User: The target is an archaeal riboflavin kinase, the enzyme that phosphorylates riboflavin, and the binder is an 88-residue minibinder.

Target: MRLRGKVASGLGVGRYYISREGYRRQFSERLGLDPIPGTLNLKLDRPFVLDDSDPDSIRIEGFIEEGRSFGACICRPVRIGGIRGAIVRPERTSYSATLLELVAPVNLREALGLSDGDEVEVVLEGPGDKERRR

Starting binder: NKELIKEIDKLADELLKVVAEGKDKKLAKKLTKKIAKLIRKIKRNGGTDDDLDEIIEIIPGYAEKYGIHDESEKRVVLDQISRSVMEN

Folding the sequences together gives this model.
Amino acid sequence: MRLRGKVASGLGVGRYYISREGYRRQFSERLGLDPIPGTLNLKLDRPFVLDDSDPDSIRIEGFIEEGRSFGACICRPVRIGGIRGAIVRPERTSYSATLLELVAPVNLREALGLSDGDEVEVVLEGPGDKERRR
Amino acid sequence: NKELIKEIDKLADELLKVVAEGKDKKLAKKLTKKIAKLIRKIKRNGGTDDDLDEIIEIIPGYAEKYGIHDESEKRVVLDQISRSVMEN
């Protein structure tokens, strides 16, 4: 499955949350991914919302860190320009169905030469037979 | 950009009070749009990641002041602002 959208930049909220150890540990353990602190936002051509009904989705559980309660996220492994990353959708968010957040182990803007307004294609990949066999 | 951040601080105080009370969604939307407009101006003026990080920290601070302690609720407010920045 392929999604298309245009690069957008907001407030940079993803940097704040992806830096949390509770999220970073679970990305490593559950997705085999070590994302940099930050997200790439896309304005999608067509609505898409990731939820628990997707058999290839991977849940990042909520946790408490330093007395602070952080919420769960639903993730899906993807490729963006051949780079492994993931869609991340917080269980509670005010993002519309046309906004998508991506994490990756590299800065996608730098690696792919992207600027705001540039079109990007996202290829949805499951965690594969490895995760299903477990 | 310091003066713009100070104005955002004032608006964020009002916004989180309105959000915590939960009774005036029109005012919450208006305040969100005002904050987003100021953030876009900061970005045009060559605002740095440090400027944006400062703004991001303001929201949780006022959320705590008005009894919003859950990080997911704080994120809903931050996402509303970020969405408003991206849509305009």
């Amino acid at each position: 499955m392929r999604l298309r959208g245009k690069v957008a930049s907001g407030l940079g909220v993803g940097r704040y949350y992806i830096s949390r150890e509770g999220y970073r540990r679970q990305f490593s353990e559950r997705l085999g991914l070590d994302p940099i602190p930050g997200t790439l936002n896309l304005k999608l051509d067509r609505p898409f919302v990731l939820d628990d009904s997707d058999p290839d989705s991977i849940r990042i559980e909520g946790f408490i860190e330093e007395g602070r309660s952080f919420g769960a996220c639903i993730c899906r492994p993807v490729r963006i320009g051949g780079i492994r990353g993931a869609i991340v959708r917080p269980e509670r968010t005010s993002y519309s169905a046309t906004l998508l957040e991506l994490v990756a182990p590299v800065n996608l803007r730098e690696a792919l030469g992207l600027s705001d307004g540039d079109e990007v294609e996202v290829v949805l990949e499951g965690p594969g037979d490895k995760e299903r066999r477990r | 950009n310091k003066e713009l951040i100070k104005e955002i601080d004032k608006l964020a105080d009002e916004l989180l009070k309105v959000v915590a009370e939960g009774k005036d969604k029109k005012l919450a939307k208006k305040l969100t749009k005002k904050i987003a407009k100021l953030i876009r101006k900061i970005k045009r003026n060559g605002g740095t990641d440090d400027d944006l990080d400062e703004i991001i920290e303001i929201i949780p601070g006022y959320a705590e002041k008005y009894g919003i302690h859950d990080e997911s609720e704080k994120r809903v407010v931050l996402d509303q602002i970020s969405r408003s920045v991206m849509e305009n």

What is the site like?

Reply: It includes the target's A8–G12 loop, a helical stretch bearing R15, Y16 and Y17, the R68–F70 strand and the R92–S96 loop. The binder meets it mainly through helices 3 and 4. Every structure here, and every gain, loss or lack of change, is a computational estimate rather than a measurement. Each candidate carries binder mutations and is compared with the baseline, the best design so far.

User: What does E57F in helix 3 do?

Reply: It is predicted to be neutral. Glutamate has no steady target contact, while phenylalanine rests against target Y16. Binder L52 loses its contact with target L11, however, which may offset the gain. The baseline stays.

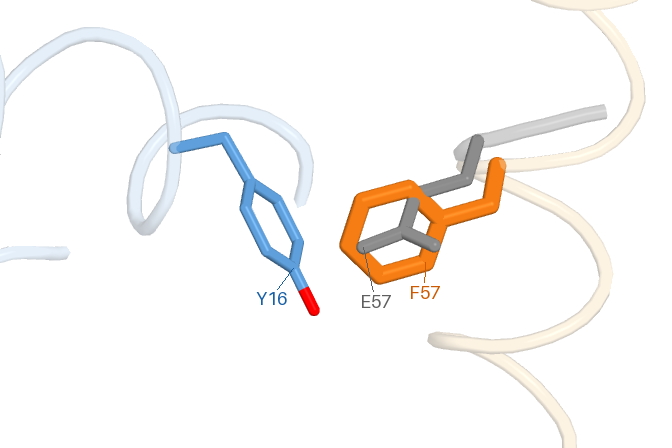
E57F beside target Y16, with the old side chain gray, the new one orange and target residues blue. The close-ups each come from a single predicted structure, whose polar contacts are dashed; the discussion ignores those that don't recur across predictions.

User: And I81V in helix 4?

Reply: The modelled interaction is essentially unchanged. Either side chain only grazes target L11, so removing a methyl group probably costs little. I81 is retained.

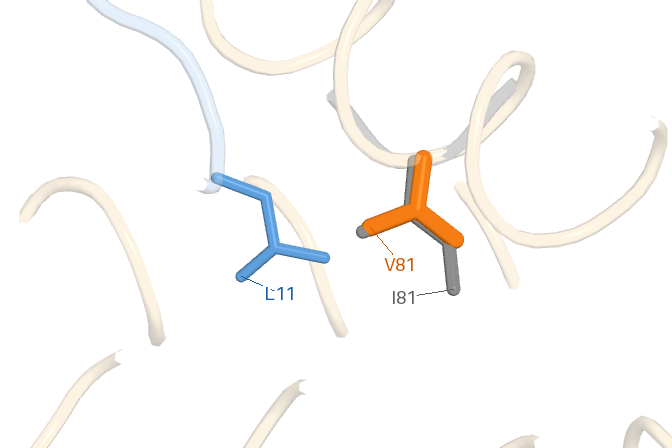
I81V beside target L11.

User: What about D53N with P60I, both in helix 3?

Reply: This candidate is predicted to bind more tightly and becomes the baseline. Position 53 trades a salt bridge with target R15 for a hydrogen bond. Isoleucine packs against target Y16, which proline hardly reaches. Covering that ring, or removing a proline from a helix, could explain the gain, but neither mutation is tested alone.

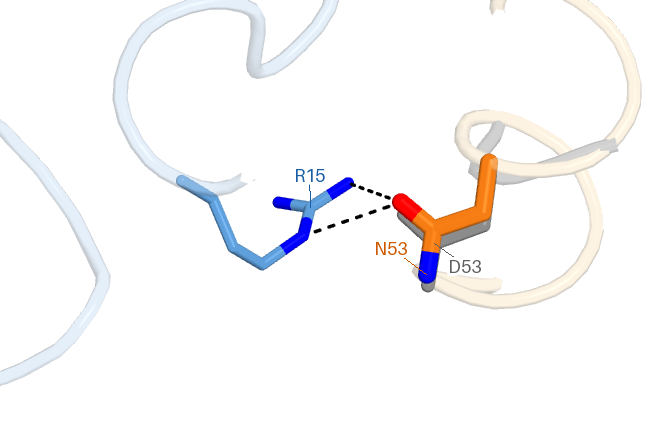
D53N beside target R15.

User: How does I56V in helix 3 fare with E71K and M86F in helix 4?

Reply: The combination is predicted to be strongly deleterious. V56 still touches target L11 and Y16. Lysine, though, loses glutamate's salt bridge to target R68 and backbone pairing with S69, touching only G71. Phenylalanine keeps target A8 and S9 but loses methionine's reach to G10, N41, Y95 and L99. Charge repulsion and a poorly fitting ring may both contribute.

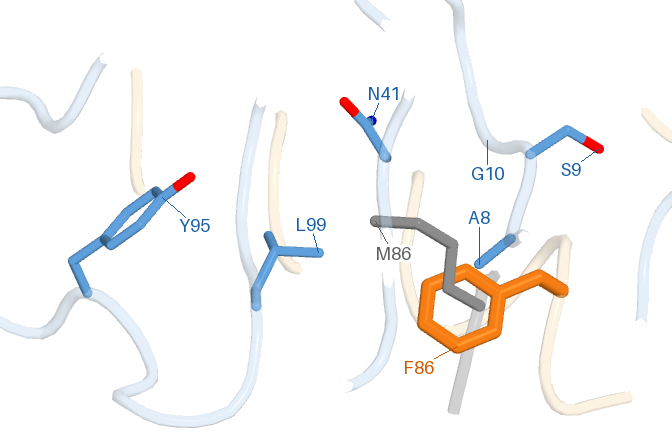
M86F with target A8, S9, G10, N41, Y95 and L99.

User: What happens with R83Q in helix 4?

Reply: It is predicted to be beneficial and is carried forward. Glutamine keeps arginine's hydrogen bond to the target's S94 backbone and its contact with L99, adds hydrogen bonds to the backbone and side chain of S96, and lies against Y95. A shorter amide that both donates and accepts hydrogen bonds seems to suit this loop.

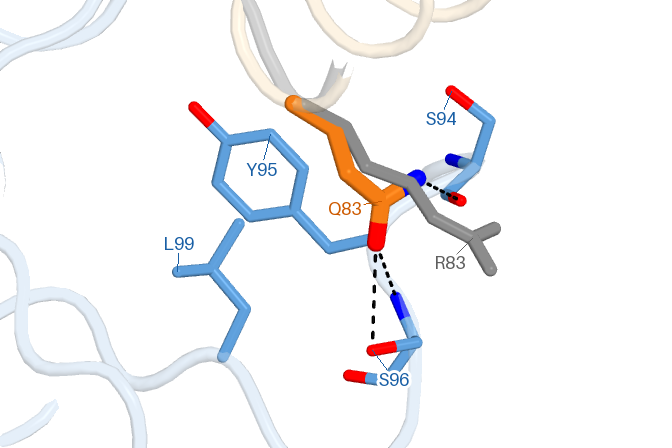
R83Q with target S94, Y95, S96 and L99.

User: And D49Q in helix 3 with V76S in helix 4?

Reply: The modelled interaction gets weaker, so neither is kept. Position 49 exchanges its salt bridge with target R15 for a hydrogen bond to the target's L11 backbone. Serine preserves the backbone hydrogen bond to target S94 but lacks valine's packing against R92. Either loss could be responsible.

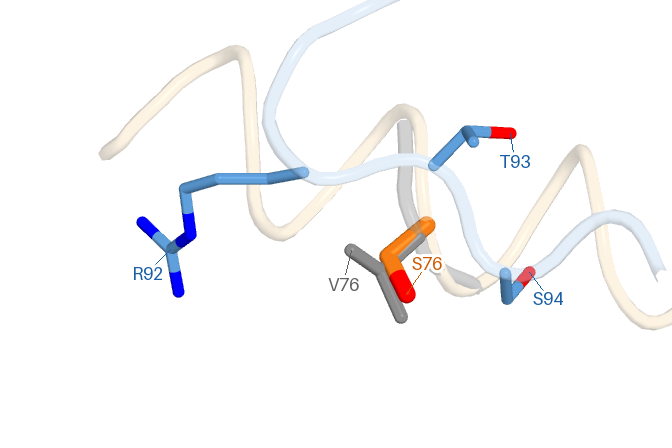
V76S with target R92, T93 and S94.

User: What do R75L and Q80N do in helix 4?

Reply: Together they are expected to hurt. Leucine still meets target Y17 and P90, but gives up arginine's contact with V13 and salt bridge to E101. N80 hydrogen-bonds to target S94 without glutamine's packing there. The missing charge pair is a plausible cause, though the two effects cannot be separated.

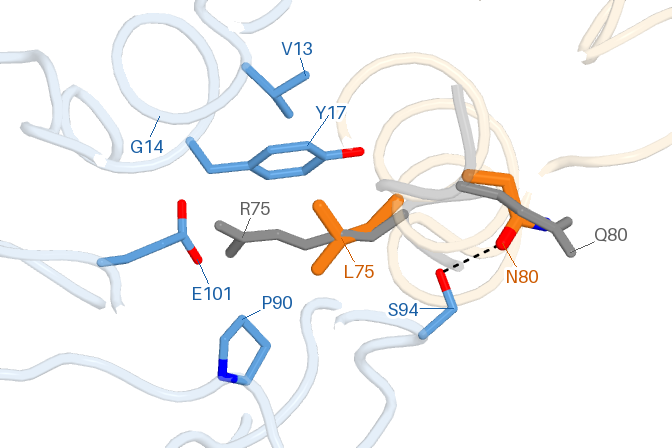
R75L and Q80N with target V13, Y17, P90, S94 and E101.

User: How about I56T in helix 3 plus S82N in helix 4?

Reply: This candidate is much less likely to bind, by the model. Threonine touches target V13 instead of L11 and Y16. N82 keeps serine's contacts with target L11 and adds Y95. A polar group in a hydrophobic patch may be costly at 56, and the larger residue at 82 may also contribute.

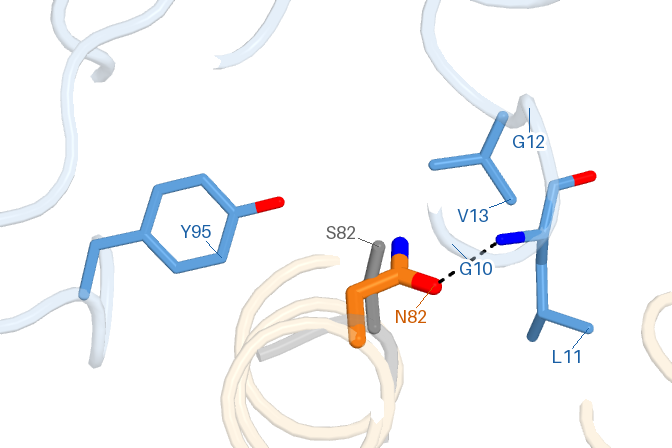
S82N with target G10, L11, G12, V13 and Y95.

User: What of I55W in helix 3 and D70L in the following loop?

Reply: The pair is predicted to be highly deleterious. In the baseline, I55 sits against target L11, and D70 only brushes target S69 and R92. The candidate cannot be placed reliably on the target, so there are no new contacts to explain the result.

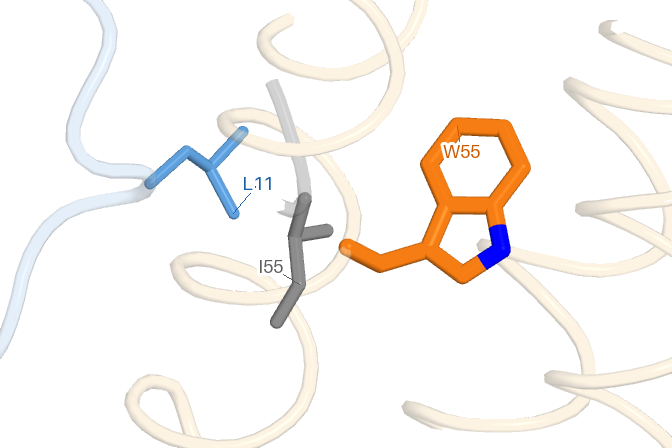
I55W beside target L11.

User: And L16M, I56V and K74V, in helices 1, 3 and 4?

Reply: This candidate is predicted to bind more weakly. Binder position 16 has no steady target contact either way, and V56 retains target L11 and Y16. V74 removes a positive charge near target R68 and just grazes Y17. Elsewhere, binder E57 loses target Y16 and binder E73 loses its salt bridge to target R92, which may outweigh any relief of repulsion.

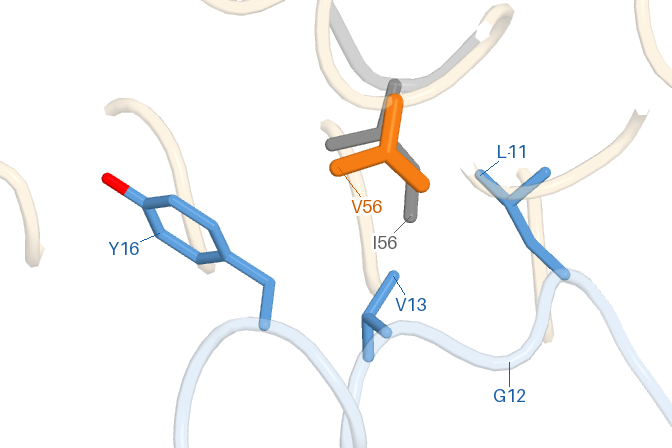
I56V with target L11, G12, V13 and Y16.

User: What does K74V do alone?

Reply: It is expected to hurt considerably. The like charge near target R68 disappears, and binder E64 forms a salt bridge with that arginine. Yet valine hardly reaches target Y17, and binder I56 and E57 both lose target Y16. Uncovering that tyrosine may be the cost in this baseline.

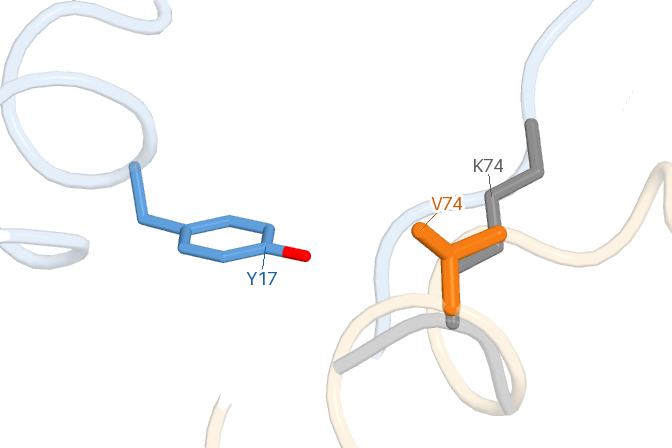
K74V beside target Y17.

User: Suppose I56V and E57F are combined with E71M?

Reply: The predicted effect is neutral, and the baseline stands. V56 keeps target L11 but loses Y16, which F57 and M71 both contact. Methionine gives up the salt bridge to target R68 while preserving the packing along R68–F70 and backbone pairing with S69. A negative charge at 71 therefore seems dispensable here.

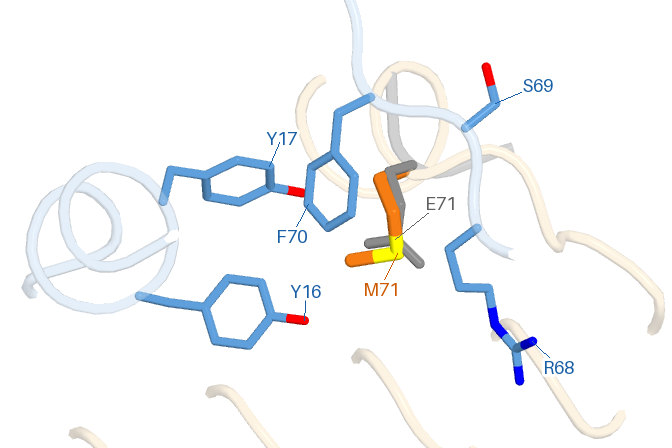
E71M with target Y16, Y17, R68, S69 and F70.

User: What about N53S, E71M and K74V?

Reply: The modelled interaction stays about as strong, so none is adopted. Serine loses asparagine's hydrogen bond to target R15. M71 again spans target Y16 and R68–F70, and V74 removes the charge near R68. The large penalty of K74V alone is absent, perhaps because methionine helps cover target Y16.

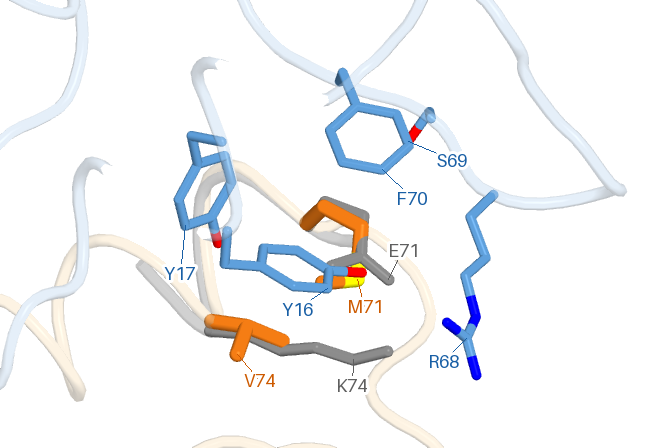
E71M and K74V with target Y16, Y17, R68, S69 and F70.

User: How does binder K43R in helix 2 fare with E57P and E71K?

Reply: This candidate is predicted to bind far more weakly. R43 keeps lysine's contacts with target S9 and G10. Proline loses glutamate's hold on target Y16 and may distort helix 3. K71 touches target S69–G71 but lacks the R68 salt bridge and S69 backbone pairing. Both candidates with E71K fare badly, although neither isolates it.

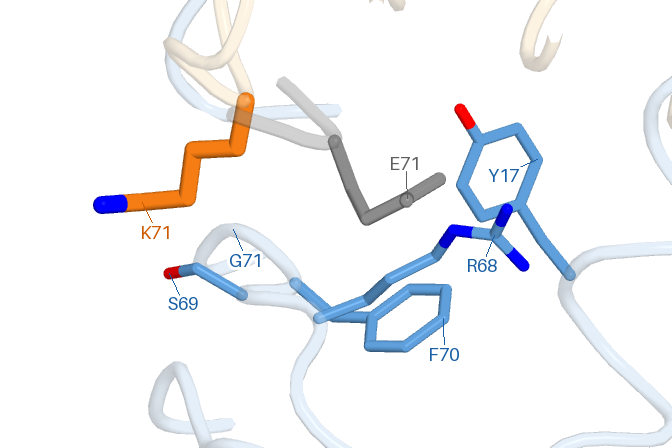
E71K with target Y17, R68, S69, F70 and G71.

User: And K74E with Q83S, in helix 4?

Reply: The modelled interaction gets much weaker. E74 turns a like-charge encounter with target R68 into a salt bridge, though binder E71 stops packing against that arginine. Serine keeps only target Y95, losing L99 and the hydrogen bonds to S94 and S96. It is probably too short for this loop, and the new salt bridge does not rescue the pair.

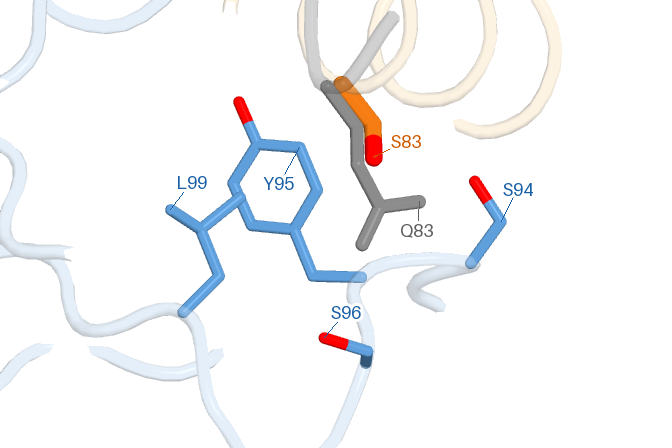
Q83S with target S94, Y95, S96 and L99.

User: What does R75Y do?

Reply: It is predicted to be strongly deleterious. Tyrosine retains target V13, Y17 and P90 and adds R92 and T93, but cannot form the salt bridge to E101. Leucine also lacks that bridge, suggesting that charge matters more here than extra packing.

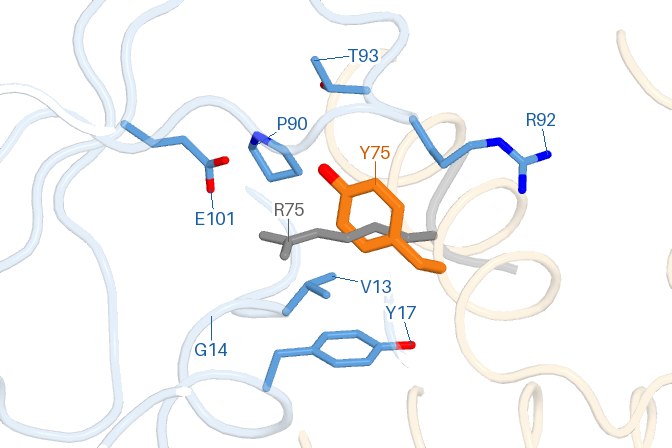
R75Y with target V13, Y17, P90, R92, T93 and E101.

User: And M86D, near the binder's C-terminus?

Reply: By the model, binding becomes much less likely. Aspartate keeps target A8 and hydrogen-bonds to the backbone of S9 and G10, but abandons N41, Y95 and L99. Phenylalanine loses those too, so this hollow seems to prefer a long, flexible, nonpolar side chain.

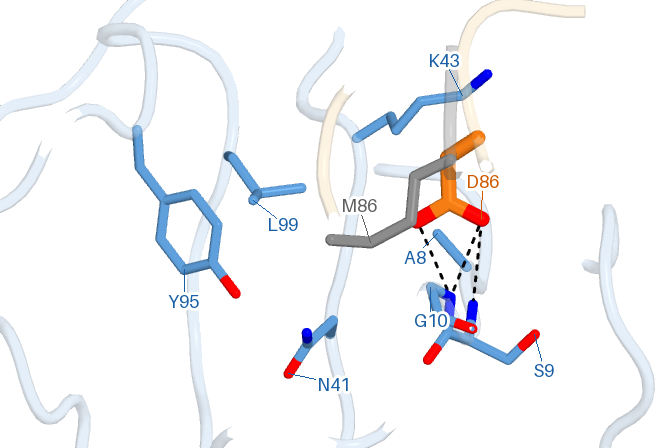
M86D with target A8, S9, G10, N41, K43, Y95 and L99.

User: What happens when E57F, E71M and K74V come together?

Reply: This candidate is predicted to bind more tightly and becomes the baseline. F57 replaces glutamate against target Y16, and M71 joins it there while keeping R68–F70. V74 only skims target Y17, but with lysine gone, binder E64 pairs with target R68. Binder H69 also gains a backbone hydrogen bond with target S69. E57F alone is neutral in the starting design and K74V alone is very unfavorable, so the mutations appear to depend on one another.

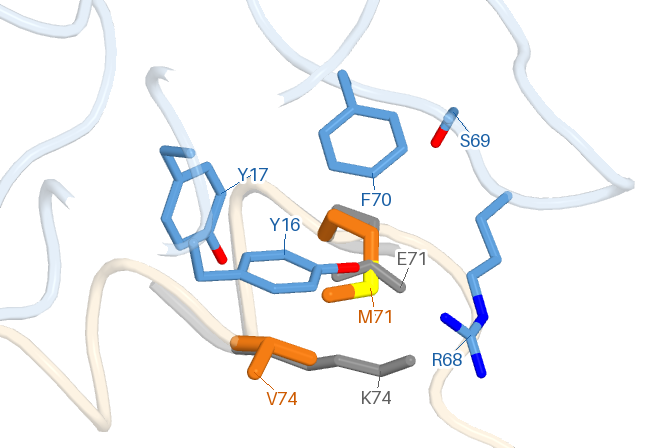
E71M and K74V with target Y16, Y17, R68, S69 and F70.

User: What about H69K, in the loop before helix 4?

Reply: It is expected to make little difference, and H69 stays. Both residues pair with target S69 backbone to backbone, which probably explains why the swap is tolerated.

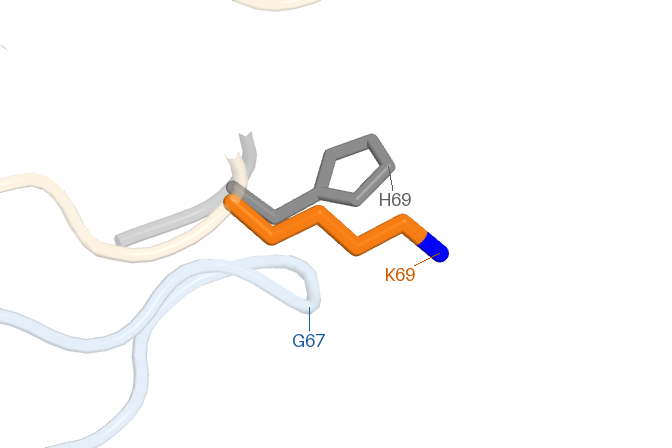
H69K beside target G67.

User: Which design is best overall?

Reply: The one carrying D53N, E57F, P60I, E71M, K74V and R83Q. It is predicted to bind far more tightly than the start, with a confidently modelled interface.

Final binder: NKELIKEIDKLADELLKVVAEGKDKKLAKKLTKKIAKLIRKIKRNGGTDDDLNEIIFIIIGYAEKYGIHDMSEVRVVLDQISQSVMEN

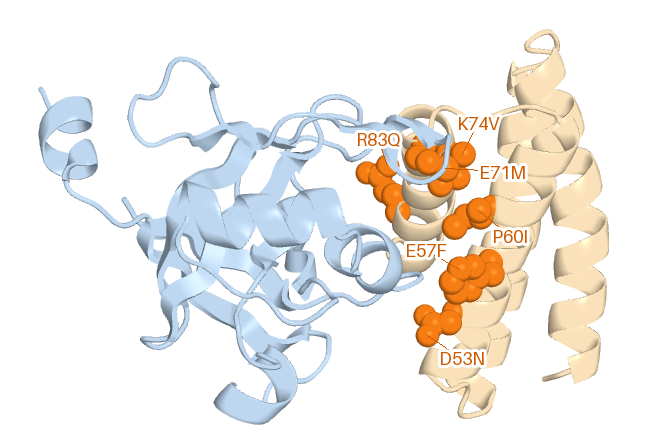
The final complex, with the target pale blue, the binder pale orange and side chains that differ from the start as orange spheres.

User: What does this target want from a binder?

Reply: The predictions favor nonpolar cover for two target residues: L11, through binder L52, I55 and I56, and Y16, through binder F57, I60 and M71. Along helix 4, they favor arginine at 75 to pair with target E101, glutamine at 83 to hydrogen-bond with the target's S94–S96 stretch, and flexible methionine at 86 to reach target N41, Y95 and L99. Around these, binder D49, E64 and D70 complement target R15, R68 and R92 respectively.

They disfavor losing the charge at 75 or putting aspartate at 86. Judging only from combined mutations, they also caution against lysine at 71, phenylalanine at 86 and small polar residues at 56, 76 or 83. Valine at 74 is favored only alongside F57 and M71, so those three are best treated as a set.